Side-chain changes in a nanobody against an APCDD1 domain-containing protein

The target was an APCDD1 domain-containing protein from Rhizobium: MTLIRYLVAGTYLLALAAPATAFAQEKPLNLNGEWTTDCLAIGKNDRHGYITRITIKDKEVTATSQIYAKNSCQTPTVQVNFKGELVHEESDGDLGRIEYAVRSITTTPNIKDVVDHYNKDTPDQAGCGLKGWEENAALSVAGKTCGPFSFAAEGTHLFDTVWIEGNQLRFGAFPTVWTNTSPEKAPSKPSETAYHRTGK

The starting binder was this nanobody, numbered sequentially along its chain: QLQLVETGGGLVKPGGSLRLSCVVSGFTVSEYHMAWVRQAPGKELEWVSSISVVIGKTYYEDSVKGRFTISTDNAKNTLYLQMSSLKPEDTAVYYCARGLFWNAYYQYWGQGTQVTVSS

Predicted structure:
């Protein structure tokens, strides 16, 4: 079989077919919307709770991770907020691949005990070496090292794998892992955390 | 599906040594910040040590600095705590844990291993 079928519309169609084929075969991901976890247990003996909510709209990505004192997700204690931009997305069979850039990451302590702990100069560096933490006031933690944890700096590009089936979404890394700084470091499968689309 | 299993606890005399192991399945230890946390009878949980392969740093609570060493063996997907110069105050159940956020919140925990330091 020859390439004659690709040459029917002349030289211009042949020249465009190769580049257009590379882009035209990508299926758009249906990421737009609002997504949330259930109330998930965290801490020893499942005594605390957290919820992560993600909004993706017009290439803007936001995520809010709220931690609660109770495993019923009552009594807010600390909140982490992410804002970023989708730079690229493509389908890869049952998985999607995304590239996104960090615009901001902030932490907001909701109660005095967390504020006091963050303002101490403790070896665990829970306050990221920052001072001036105040109740319900956000500080930027982008690019900061907070004990054994390091937040991505503003402008960092991260590469992730996503899975969407109906109203369920999973990421490989987002929004809590920051080590995926190249395409080769993108996770090979979704993490165990599931998000479901909300009615917004 | 995720499992963290601590071993290596036991009874030891003051001044002695133990190595705790945490064998992990369901995730790769080098991709996460990992910690040892202990709880003495009737006391609150106390953070002991953390390691981040990404940062290339280890962290220790003041009372264990110079006596304890945290490490990983990535080929065995195992976290270690080498404990030396043990004191009665080190008596506790020791847990390994995977951090979700920096140090204050750990998503997954092992069942713990008992360390008892007494004459």
């Amino acid at each position: 079989m020859t390439l004659i079928r690709y040459l029917v519309a002349g030289t211009y169609l042949l020249a465009l077919a190769a580049p257009a084929t590379a882009f035209a075969q990508e299926k758009p991901l249906n990421l737009n919307g609002e997504w949330t976890t259930d109330c998930l247990a965290i801490g020893k003996n499942d005594r605390h709770g957290y919820i992560t909510r993600i909004t993706i709209k017009d290439k803007e990505v936001t995520a809010t991770s709220q931690i609660y004192a109770k495993n019923s997700c009552q009594t807010p204690t600390v909140q982490v907020n992410f804002k970023g931009e989708l730079v690229h997305e493509e389908s890869d069979g049952d998985l999607g691949r995304i590239e996104y850039a960090v615009r901001s990451i902030t932490t907001t302590p909701n109660i005095k005990d967390v504020v006091d702990h963050y303002n101490k100069d403790t070896p665990d560096q829970a306050g990221c070496g920052l001072k001036g933490w105040e109740e319900n006031a956000a500080l930027s933690v982008a690019g900061k090292t907070c004990g054994p944890f390091s937040f991505a700096a503003e402008g960092t590009h991260l590469f992730d794998t996503v899975w969407i089936e109906g109203n369920q979404l999973r990421f490989g890394a987002f929004p809590t892992v920051w080590t995926n700084t190249s395409p080769e470091k993108a996770p090979s499968k979704p993490s165990e955390t599931a998000y479901h689309r909300t009615g917004k | 599906q995720l499992q963290l299993v601590e071993t290596g606890g036991g009874l030891v005399k003051p001044g002695g040594s133990l190595r705790l192991s945490c064998v992990v399945s369901g995730f790769t230890v080098s991709e996460y910040h990992m910690a040892w946390v202990r709880q003495a009878p009737g006391k609150e949980l106390e953070w002991v040590s953390s390691i981040s392969v990404v940062i290339g740093k280890t962290y220790y609570e003041d009372s264990v600095k110079g006596r304890f060493t945290i490490s990983t063996d990535n080929a065995k997907n195992t976290l270690y705590l080498q404990m030396s110069s043990l004191k009665p105050e080190d008596t506790a159940v020791y847990y390994c844990a995977r951090g979700l956020f920096w140090n204050a919140y750990y998503q997954y925990w092992g069942q713990g291993t008992q360390v008892t330091v007494s004459s």

All structures and outcomes here were computed predictions, untested by experiment.

The first step, N103Y/Y108N in the binder's CDR3, gave a poorer predicted binder than the parent. N103 had rested against target A126, and Y108 had hydrogen-bonded to target E192. The variant could not be placed reliably on the target, though a short asparagine might well fail to reach E192.

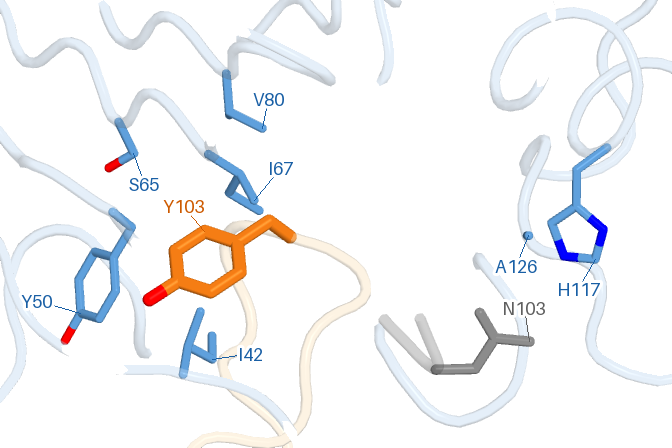
N103Y is overlaid on the parent's pose near target I67, H117 and A126, with the old side chain gray, the new one orange and target residues blue. Each close-up shows one of several predicted models, with close polar atoms joined by dashes; the text counts only contacts that most of the models share.

When introduced into CDR2, V54Y/Y59N impaired predicted binding. V54 had touched target T179, while Y59 had lain against target G147 and P148, hydrogen-bonding to the G147 backbone. The new contacts were uncertain, so added bulk at 54 and lost packing at 59 were both possible causes.

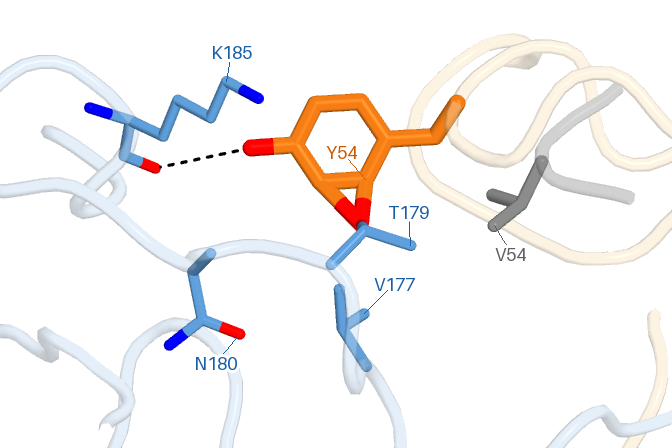
V54Y is shown with target V177, T179 and N180.

When it came to V54W/F101L, modelled binding got worse. In the parent, F101 of CDR3 sat against target S65, I67 and V80, all on strands, and the loop residue T176. No dependable pose emerged, but leucine may have covered that surface less fully, or tryptophan may have crowded target T179.

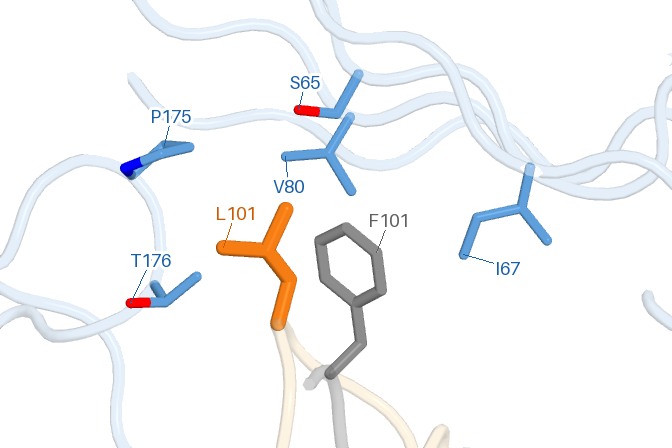
F101L is shown with target S65, I67, V80 and T176.

F101P/W102V was expected to weaken binding. It removed neighbouring rings from CDR3, where W102 had contacted target V80, T107, Y118, C146, F149 and F151 and hydrogen-bonded to the A126 backbone. Proline also restricts the backbone and might have distorted the loop, although the variant's placement was too uncertain to tell.

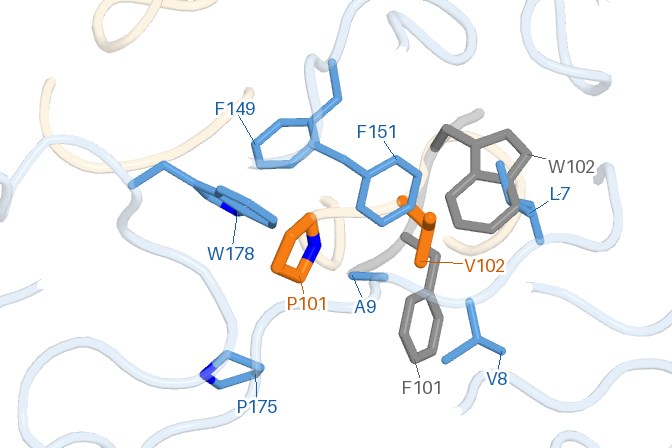
F101P/W102V is shown with target F149, F151, P175 and W178.

I55W/Y106N made a poorer predicted binder than the parent. I55 had touched target S150, and Y106 had formed a backbone-to-backbone hydrogen bond with target G43. Such a bond needs no particular side chain, and without a trustworthy model of the variant, the contacts left the result unexplained.

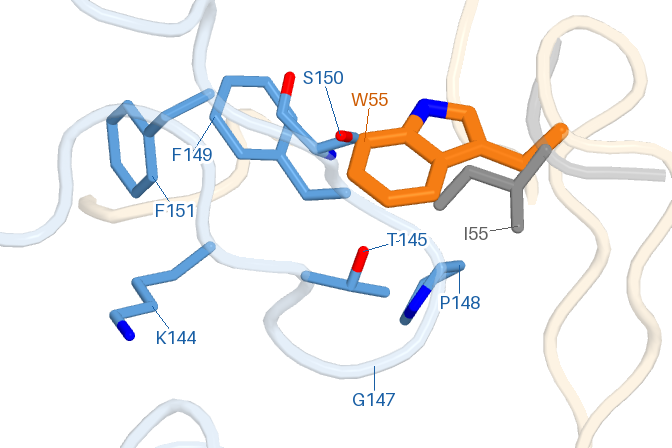
I55W is overlaid on the parent's pose near target P148, F149 and S150.

Once introduced, H33Y/R98K impaired computed binding. H33 in CDR1 had packed against target P148 and F149, and R98 in CDR3 had formed a salt bridge with target E192. The new geometry was unresolved. Lysine keeps the charge but lacks arginine's reach and broad hydrogen-bonding group, so that pairing may have suffered, or tyrosine may have been too large at 33.

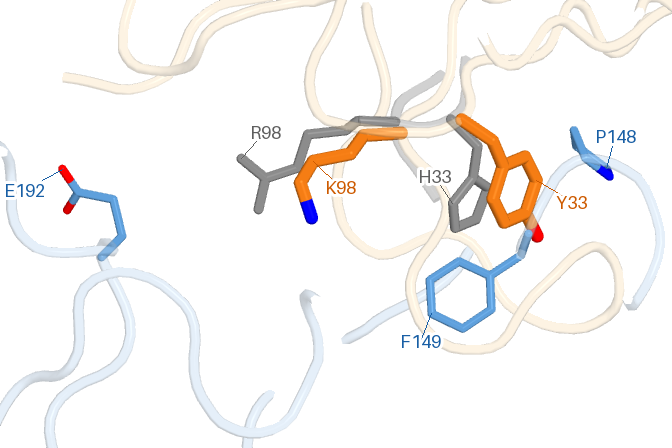
H33Y/R98K is shown with target P148, F149 and E192.

With L100W/F101R, predicted binding got worse. L100 had nestled against target I42 and Y50, beside the largely nonpolar patch under binder F101. The variant found no convincing pose, perhaps because it brought both extra bulk and a charge to a surface suited to moderately sized hydrophobic groups.

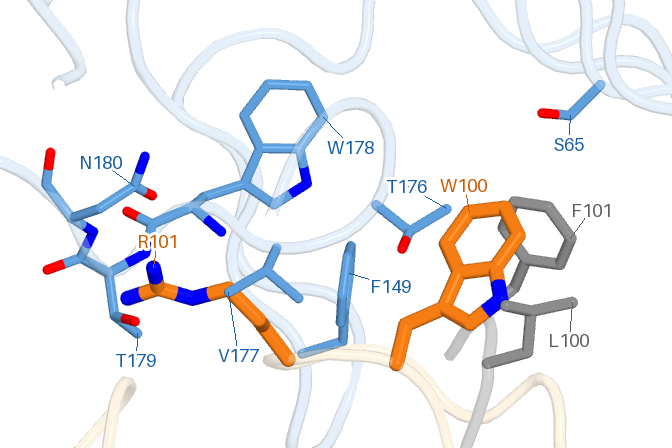
L100W/F101R is overlaid on the parent's pose near target S65, F149, T176 and W178.

F101E/Y106F was likewise expected to weaken binding. Y106F removed only a hydroxyl from a residue that met target G43 through its backbone, whereas F101E substituted a carboxylate for the ring against target I67 and V80. The cost of burying that charge was a plausible cause, though the mutations were not separated and the pose was doubtful.

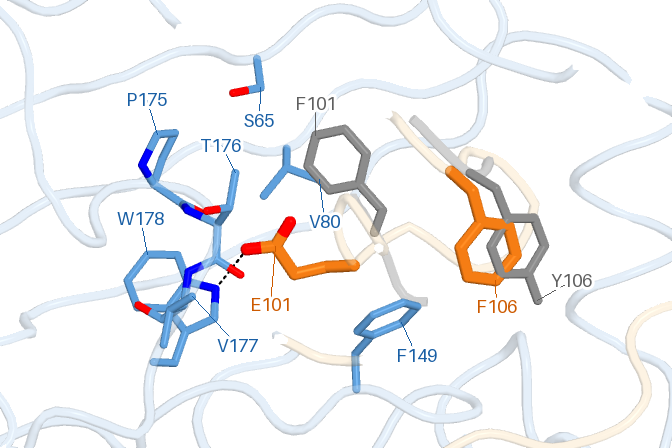
F101E/Y106F is shown with target S65, V80, F149 and T176.

F101Q/Y105V yielded a binder predicted to be poorer than the parent. Y105 had packed against target I42, H48 and I67 and hydrogen-bonded to T77. The new contacts could not be assigned, but valine has no hydroxyl for that bond, and losing both rings probably left the target's strands less well covered.

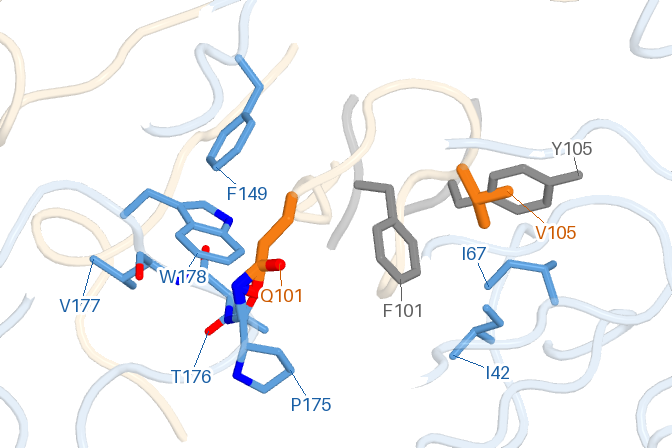
F101Q/Y105V is shown with target I42, I67, F149 and T176.

When placed in the binder, Y59K/Y108F impaired modelled binding. Both tyrosines had made hydrogen bonds, Y59 to the backbone of target G147 and Y108 to target E192. Losing their hydroxyls may have mattered, as may the new charge at 59, but no reliable structure distinguished these possibilities. The starting design remained the parent.

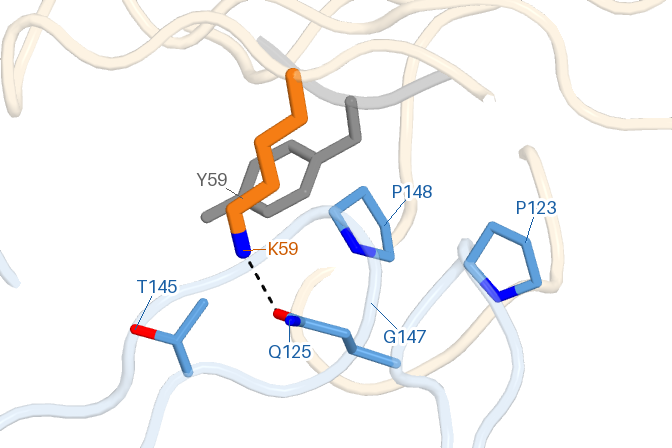
Y59K is shown with target Q125, G147 and P148.

When it came to W102T/A104L, predicted binding got much better. T102 gave up the tryptophan's extensive contacts and only grazed target Y118. However, where A104 had made no steady contact, L104 packed against V114, H117 and Y118 on a target helix, a surface chemically suited to a branched hydrophobic side chain.

Elsewhere, binder N103 gained a hydrogen bond to the backbone of target D124, binder Y32 reached target V177, and binder L100 met target I67. Both L100 and Y105 lost contact with target I42. The smaller residue at 102 may have let CDR3 settle with leucine against the helix, but neither mutation could be credited alone. This variant became the parent.

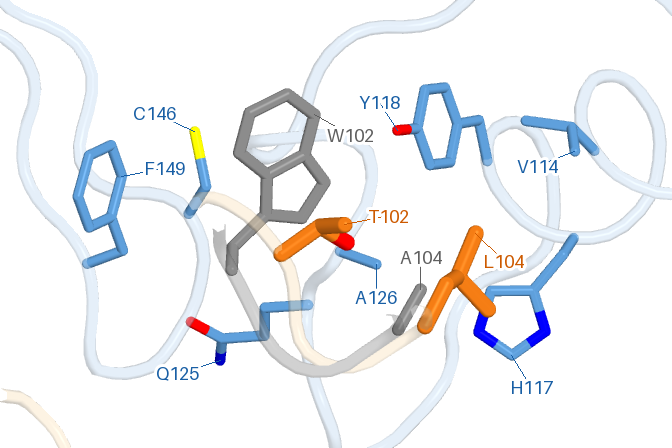
W102T/A104L is shown with target V114, H117, Y118, A126 and F149.

V54Q/Y59M was expected to improve binding greatly. Q54 hydrogen-bonded to target T179, which valine had merely touched. M59 lost the tyrosine's hydrogen bond but kept the packing against target G147 and P148 and extended it to D124 and Q125.

Binder K57 now lay against target G147 and hydrogen-bonded to its backbone and to target Q125. In exchange, binder S52 lost a hydrogen bond to the backbone of target P148, and binder I55 left target F149 and S150. A polar amide and a flexible nonpolar chain seemed, together, to fit these target loops better. Both mutations were carried into the new parent.

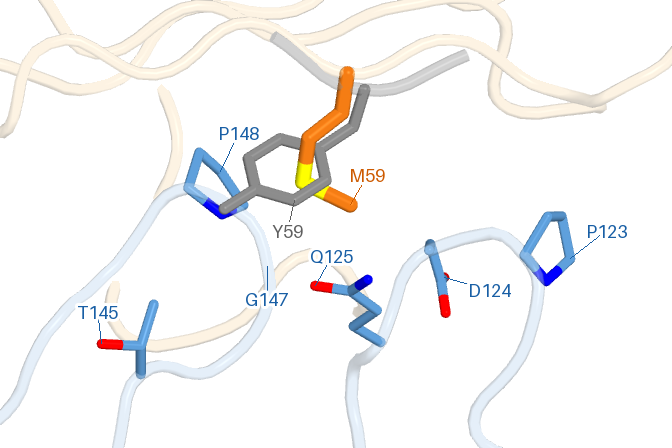
Y59M is shown with target D124, Q125, G147 and P148.

R98K/F101N produced a far poorer predicted binder than this parent. K98 lost the salt bridge to target E192 and made no lasting contact. F101 had by now been packing against target Y50, I67, V80 and F149, whereas N101 touched only target T176. Binder N103 traded target P148 for A126, and binder Q107 gained a backbone hydrogen bond with target G43, but these apparently could not offset losing both an ion pair and a hydrophobic anchor.

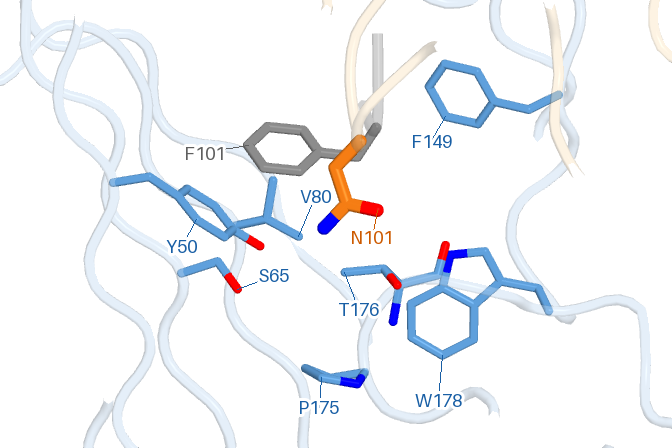
F101N is shown with target Y50, V80, F149 and T176.

When introduced into the same parent, M59D/T102R severely impaired predicted binding. M59 had lain across target D124, Q125, G147 and P148, while T102 had just brushed target Y118. No credible pose was obtained. Aspartate might have been repelled by target D124, and a long, charged arginine might have fitted badly beside the helix.

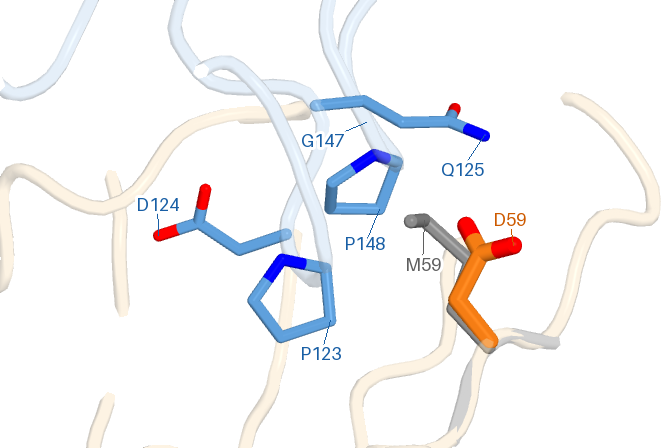
M59D is overlaid on the parent's pose near target D124, Q125, G147 and P148.

With H33A/M59Y, computed binding stayed about where it was. A33 still touched target P148 and F149, suggesting that the histidine ring was dispensable. Y59 regained its hydrogen bond to the backbone of target G147 but did not contact D124, and binder K57 lost its contacts with target Q125 and G147. Gains and losses may have cancelled, and the parent was kept.

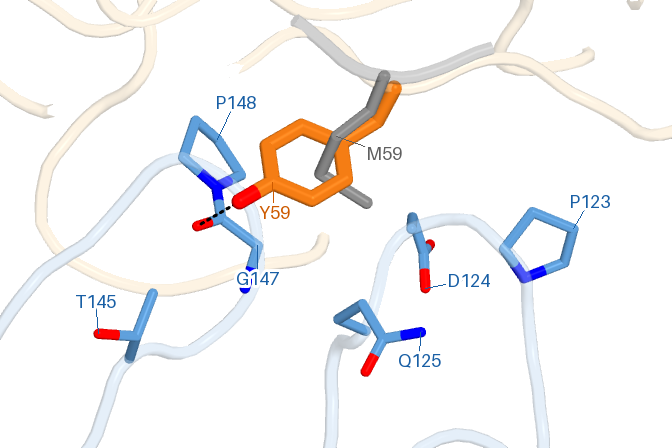
M59Y is shown with target D124, Q125, G147 and P148.

The best design overall carried V54Q/Y59M/W102T/A104L. Its interface was modelled with confidence, and it was predicted to bind far better than the starting nanobody.

Its sequence was: QLQLVETGGGLVKPGGSLRLSCVVSGFTVSEYHMAWVRQAPGKELEWVSSISVQIGKTMYEDSVKGRFTISTDNAKNTLYLQMSSLKPEDTAVYYCARGLFTNLYYQYWGQGTQVTVSS

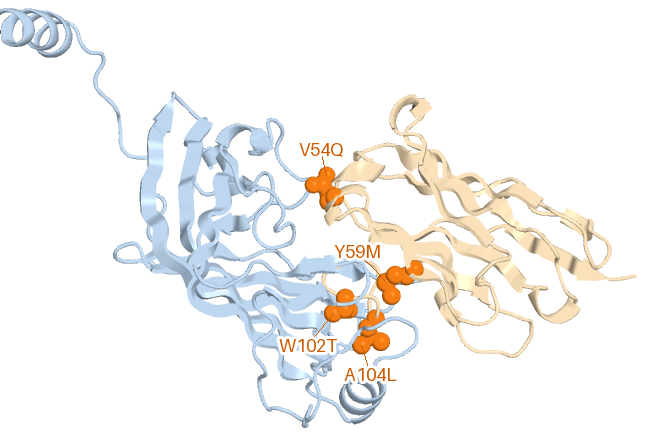
The whole final complex is shown with the target pale blue, the binder pale orange and the side chains that differ from the start as orange spheres.

Because the mutations came in pairs, the preferences of single positions remained inferences. In CDR3, the predictions favored hydrophobic coverage of the target's strands by binder L100, F101 and Y105, and a leucine at 104 against the target helix, accompanied by a small threonine at 102. They also favored keeping binder R98 and Y108 as partners for target E192, along with the backbone bond from binder Y106 to target G43. In CDR2, they favored glutamine at 54 to hydrogen-bond with target T179, and a sizeable uncharged residue at 59, methionine or tyrosine, over target G147 and P148. Position 33 appeared to accept histidine or alanine.

The predictions disfavored variants that replaced binder F101 or Y108, shortened R98 to lysine, put large aromatic rings at 54, 55 or 100, placed arginine at 102, or brought asparagine or a charged side chain to 59.